Side-chain changes in a minibinder against a CoA-binding domain-containing protein

The target was a CoA-binding domain-containing protein from Bacteroidota, possibly a single domain of it: MGKTLIIGASSDTGRYSYLAAQELLAYGHEIELIGRKPDVIFGKKIETQKKDFEDIDTVTLYISDKFQPEYYKYVVSLNPRRVIFNPGTENPEFEELLIQNDIHVEEACTLVMLKTGQY

The starting design was a 67-residue minibinder: RAKELVEIAERGGDDAPAAYIDLLVEKHRGNRSEEVKRRVRRLYRRAKRERLGADRIYAKYIIGLFN

The site included target Y16, the loop around P87 and G88, and a stretch running from E107 through C109 into a helix bearing L111, V112, K115 and T116. Binder helix 2 lay against target Y16 and that helix, with binder I21, L24 and V25 supplying nonpolar contacts and D22 pairing with target K115. From helix 4, binder I57, Y58 and Y61 gathered around target P87. All structures, and the effect of every mutation, were inferred by computational prediction rather than measured. Each candidate was made from the best design so far, called the reference, and compared with it.

The first candidate carried L24A, in helix 2, and was predicted to improve binding greatly. Leucine had rested against target V112, whereas alanine only grazed it, and binder Y61 gained a contact with target C109. The leucine may have been too bulky to let the neighboring helix settle against the target. This candidate became the reference.

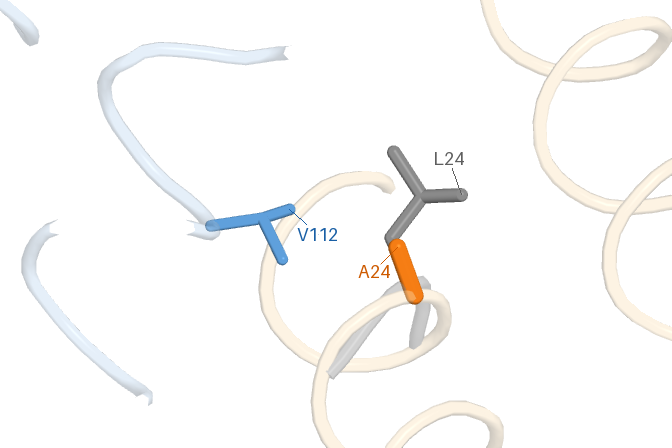
Binder mutation L24A beside target V112, with the old side chain in gray, the new one in orange and the target in blue. Here and below, any dashes link polar atoms that lie close in one sampled model; the text goes by what most predictions agree on, which may be fewer bonds.

H28Y, farther along helix 2, ranked about level with the reference and was not kept. Histidine had touched target T116, and tyrosine reached both T116 and V112. The wider contact brought no evident advantage.

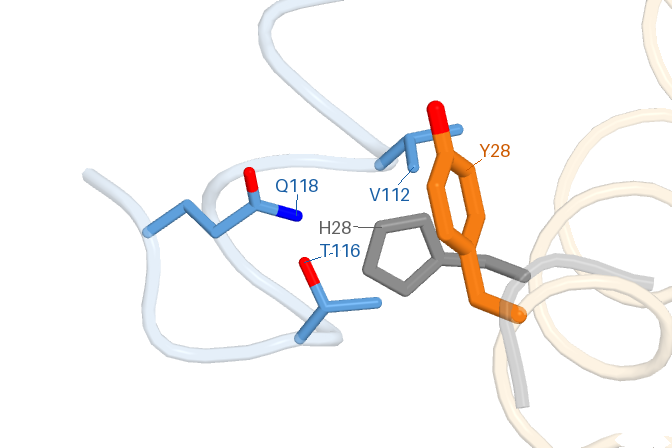
Binder mutation H28Y with target V112, T116 and Q118.

With Y20E, also in helix 2, the design came out far behind in the prediction. The tyrosine had only brushed target Y16, and the variant could not be placed reliably on the target. So small a contact does not explain the loss, though the ring may have supported the binder's own fold in a way that glutamate could not.

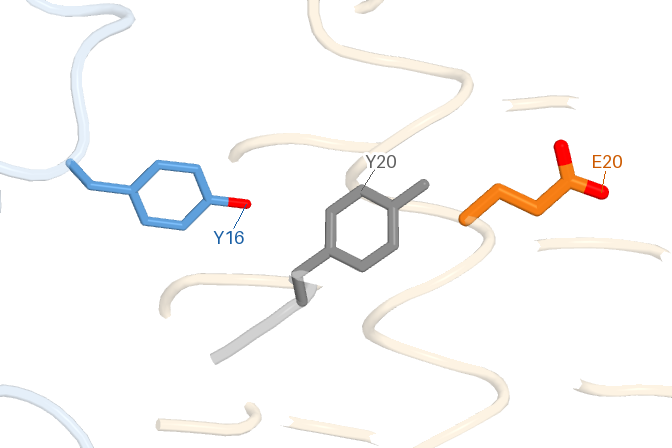
Binder mutation Y20E near target Y16, with the variant laid onto the reference pose.

I21F ranked far worse than the reference. In the middle of helix 2, isoleucine had nestled among target Y16, L111 and K115, and with phenylalanine no dependable binding arrangement emerged. Both side chains are hydrophobic, so the likely difficulty was fitting a broad, rigid ring into a space suited to a smaller, branched group.

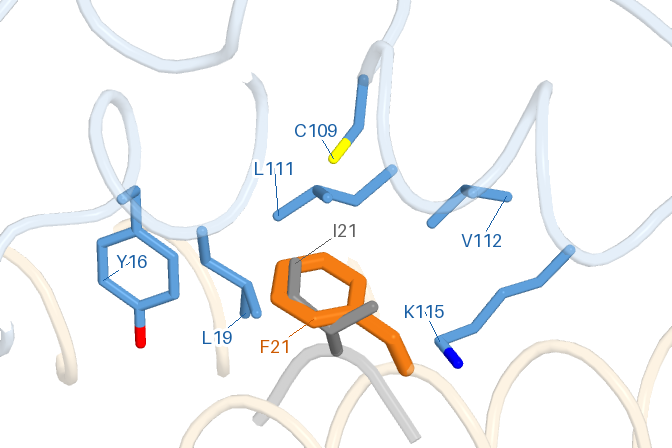
Binder mutation I21F among target Y16, L111, V112 and K115.

The combination A16S/I57V/Y58R underperformed badly in silico. Binder A16, in helix 2, had scarcely met target Y16, while in helix 4, I57 had covered target P87 and G88, and Y58 had lain against target Y16 and P87. The variant's placement was too uncertain to assign new contacts. A charged arginine among those rings could have been costly, but its effect could not be separated from the others.

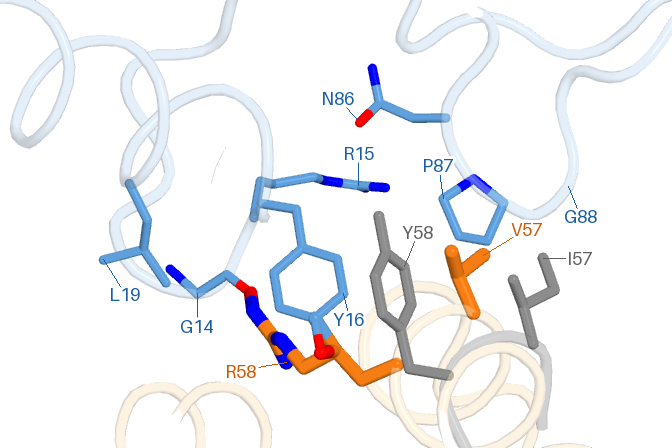
Binder mutations Y58R and I57V near target Y16, P87 and G88.

Next came V6I/A18P/Y58F, which scored far below the reference. Binder position 6, in helix 1, made no lasting target contact with either side chain. Proline at 18 pressed on target L19, which alanine had only skimmed, and phenylalanine at 58 retained target Y16 and P87 while adding C109. These contacts do not account for the decline. Proline might have disturbed helix 2, or the missing tyrosine hydroxyl might have mattered.

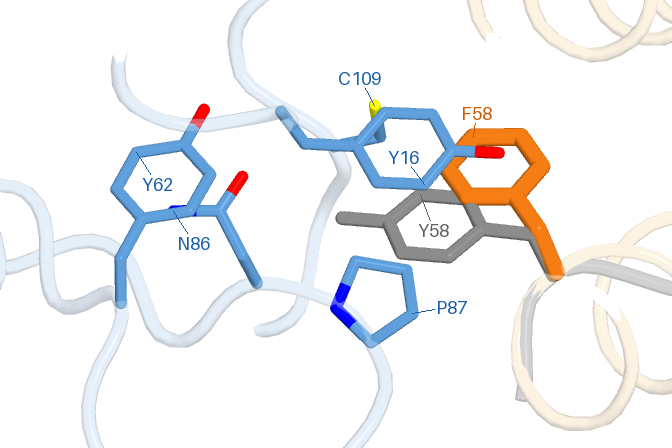
Binder mutation Y58F with target Y16, P87 and C109.

D14L/I21L/Y58M was predicted to impair binding severely. Binder D14, in a loop, had sat near the like charge of target D12, but had also hydrogen-bonded to T13 and touched G14. Leucine there held no steady contact. Leucine at 21 lost target Y16, and methionine at 58 lost target P87. Elsewhere, the salt bridge from binder D22 to target K115 disappeared, and binder V25 left target T116. A new backbone hydrogen bond from binder P17 to target Y16 and contact between binder H28 and target Q118 apparently did not offset these scattered losses.

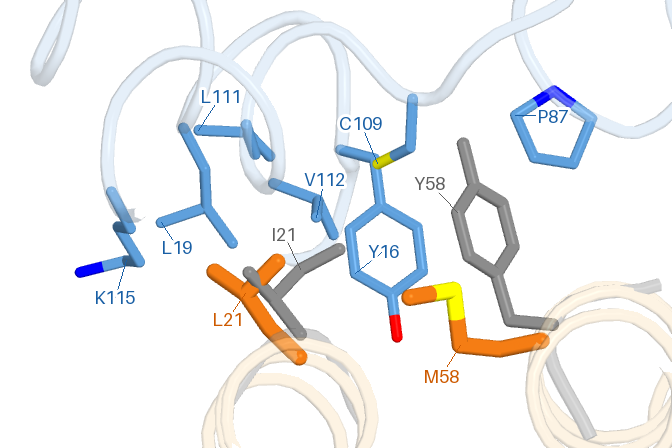
Binder mutations I21L and Y58M with target Y16, P87, L111 and K115.

P17Y, near the start of helix 2, left the design far behind in the prediction. Tyrosine preserved proline's contact with target Y16 and added a backbone hydrogen bond to it, but binder D14 lost its bond to target T13. Proline restricts the backbone and often suits the first turn of a helix, so it may have helped shape this end of the binder.

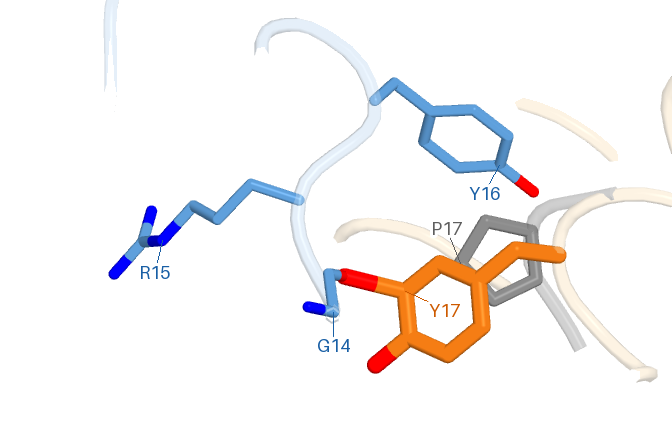
Binder mutation P17Y beside target G14, R15 and Y16.

The candidate bearing D14H/P17K/H28Y ranked worse. Histidine at 14 made only glancing contact with target T13, where aspartate had formed a hydrogen bond. Lysine at 17 lay against target G14 and Y16 and bonded to the G14 backbone, while tyrosine at 28 again reached target V112 and T116. Since H28Y alone had been neutral, the changes at 14 and 17 were the likelier causes.

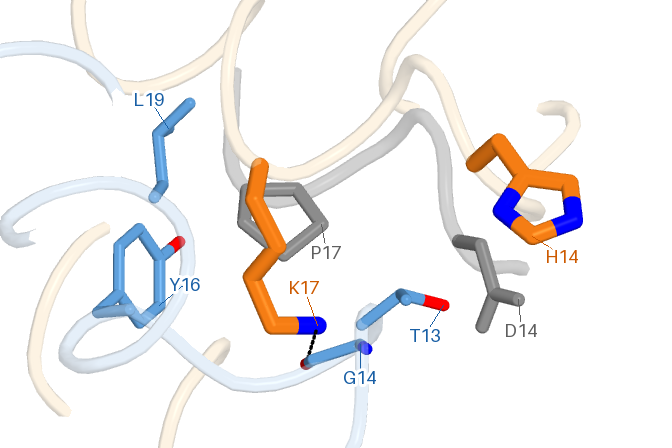
Binder mutations P17K and D14H near target T13, G14 and Y16.

Y58L, made alone in helix 4, underperformed by a wide margin in silico. Tyrosine had spanned target Y16 and P87, whereas leucine reached only Y16, and the bond from binder D14 to target T13 was also lost. Aromatic rings often stack favorably on proline, an interaction that leucine probably could not replace.

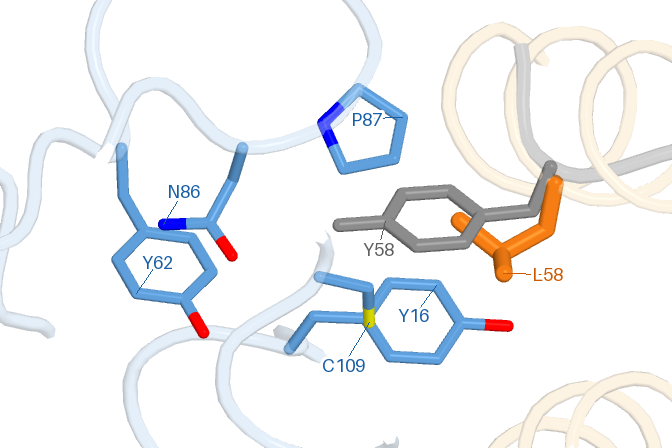
Binder mutation Y58L with target Y16, N86 and P87.

D22Q, in helix 2, scored below the reference. Aspartate had formed a salt bridge with target K115, but neutral glutamine hardly touched the lysine, and binder V25 lost contact with target T116. In this pose, the charge pair seemed to help hold helix 2 against the target helix.

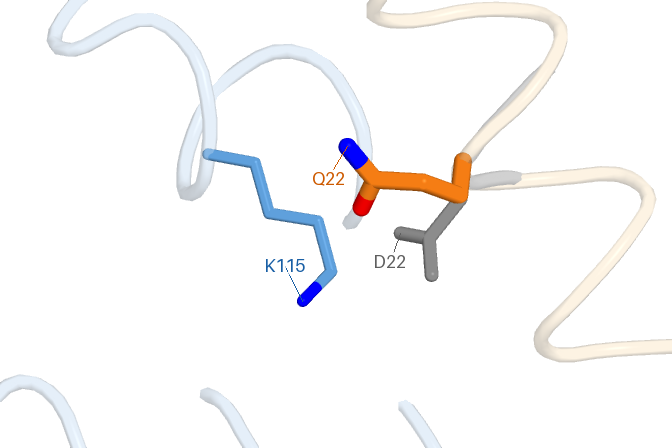
Binder mutation D22Q opposite target K115.

For Y58W, the prediction was sharply impaired binding. Tryptophan maintained contact with target Y16 and P87 and extended to C109, yet binder D14 lost its hydrogen bond to target T13 and binder D22 its salt bridge to target K115. The larger ring may have been accommodated at the expense of distant contacts. Being aromatic was evidently not enough at this position.

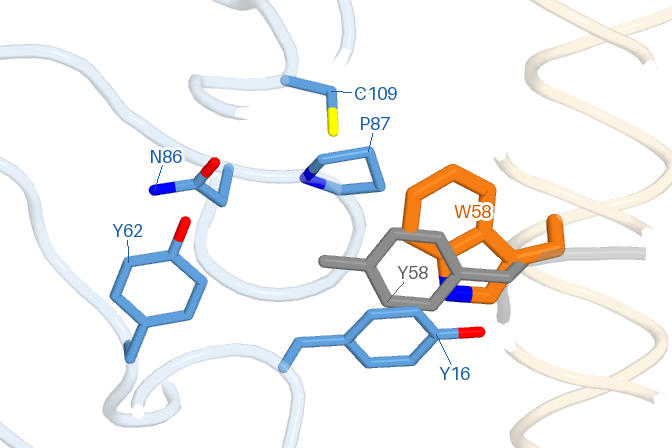
Binder mutation Y58W among target Y16, P87 and C109.

Y61Q, in helix 4, came out ahead in the prediction. Tyrosine had leaned on target P87, C109 and V112. Glutamine instead met A108, C109 and V112 and hydrogen-bonded to the C109 backbone. The binder shifted, bringing its I21 against target C109 and V112 and its A24 against V112, while giving up the links from binder D14, D22 and V25 to target T13, K115 and T116, respectively. A slimmer side chain able to satisfy a backbone polar group plausibly allowed a closer central fit. Y61Q joined L24A in the reference.

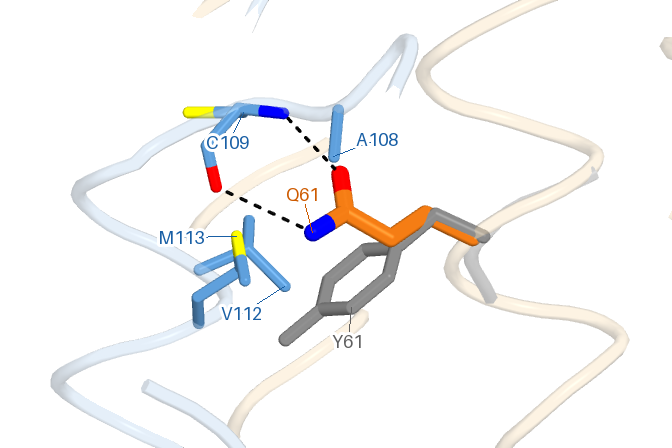
Binder mutation Y61Q with target A108, C109 and V112, the old binder laid onto the new pose.

H28K made no appreciable difference to the ranking, so the reference stood. Lysine lay against target T116 as histidine had, suggesting again that this spot on helix 2 tolerated quite different side chains.

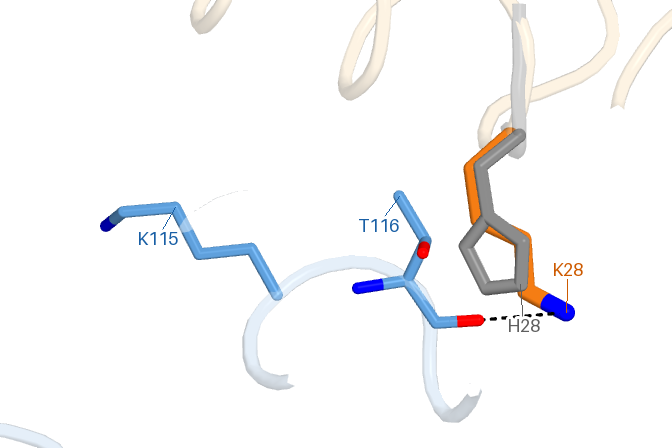
Binder mutation H28K near target K115 and T116.

The P17R candidate scored far below the reference. Arginine kept the contact with target Y16, reached G14 and hydrogen-bonded to its backbone. The pose moved, restoring the salt bridge from binder D22 and the backbone bond from binder R29 to target K115, along with the contact between binder V25 and target T116. However, binder I21 withdrew from target C109 and V112, and binder A24 from V112. The central nonpolar packing appeared to be worth more than the contacts gained around it.

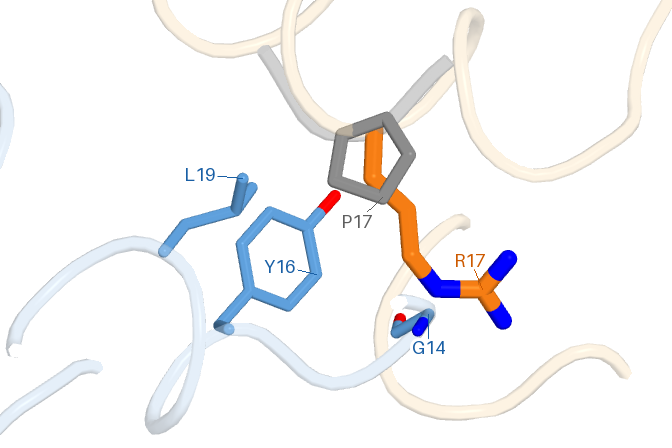
Binder mutation P17R with target G14, Y16 and L19, the old binder laid onto the new pose.

K27A/H28K/R32V outperformed the reference in silico. Binder positions 27, in helix 2, and 32, in the following loop, had no persistent target contact before or after, and position 28 stayed against target T116. The contacts therefore left the gain unexplained. H28K alone had been neutral, pointing to the other mutations or to the combination, perhaps through altered surface charge or alanine's preference for helices. All three were carried into the new reference.

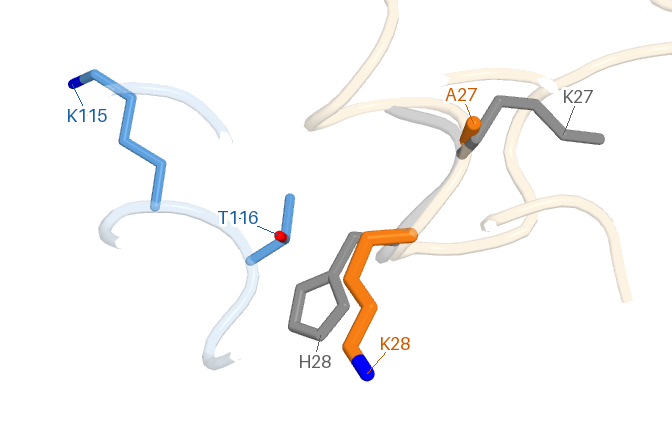
Binder mutations H28K and K27A near target K115 and T116.

A24V/Q61N/L65Y ranked much worse. Valine at 24 still touched target V112. In helix 4, asparagine at 61, a carbon shorter than glutamine, lost the bond to the target C109 backbone and merely grazed P87, while tyrosine at 65 gave up leucine's contact with target T116. The binder shifted, gaining contacts at target T13, G14 and L19, but its I21 left target C109 and V112 and its A18 lost a backbone bond to target Y16. Shorter reach at 61 and renewed bulk at 24 were both plausible causes, though no mutation was isolated.

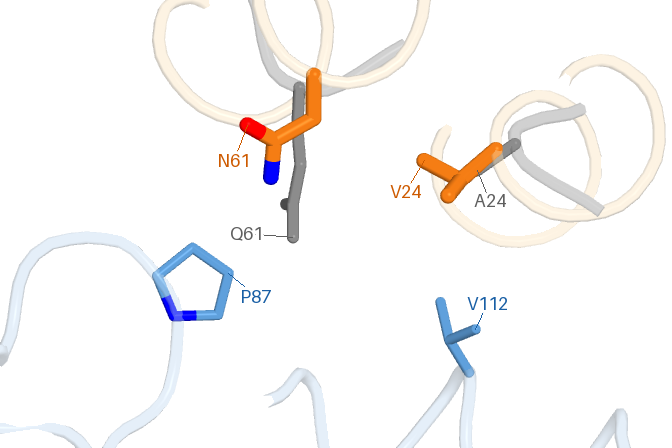
Binder mutations Q61N and A24V with target P87 and V112, the old binder laid onto the new pose.

The best design overall carried L24A/K27A/H28K/R32V/Y61Q, ranked far better than the start and had a confidently predicted interface. Its sequence was: RAKELVEIAERGGDDAPAAYIDLAVEAKRGNVSEEVKRRVRRLYRRAKRERLGADRIYAKQIIGLFN

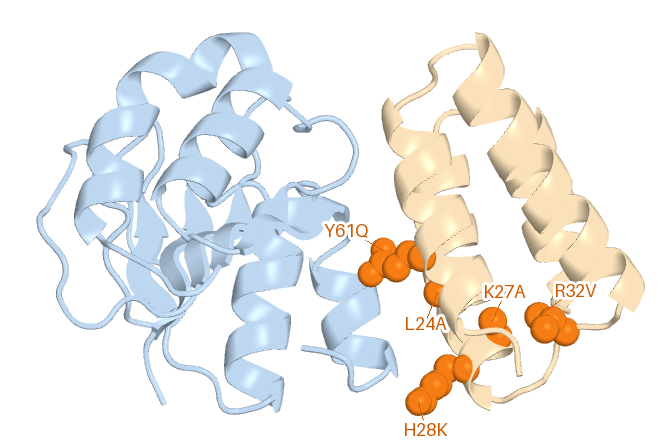
The final complex, with the target in pale blue, the binder in pale orange and the side chains that differ from the start as orange spheres.

Against this target, the predictions favored a close fit around target C109 and V112. On binder helix 2, that meant a small alanine at 24 and an isoleucine at 21, which reached from target Y16 across to L111, V112 and K115. Proline was preferred at binder 17, beside target Y16, and tyrosine over glutamate at 20. Position 28 accepted histidine, tyrosine or lysine. The salt bridge from binder D22 seemed useful in the earlier pose but was absent from the final one.

On binder helix 4, the predictions favored glutamine at 61, long enough to bond to the target C109 backbone, and tyrosine at 58 against target P87. In the final model, binder A54 and I57 also covered P87, and binder R56 paired with target E107, although none of these was varied alone. The changes to avoid were extra bulk at 21 or 24, long or large side chains at 17, and replacement of Y58. Added contacts did not by themselves improve predicted binding, least of all when they came at the cost of the central packing.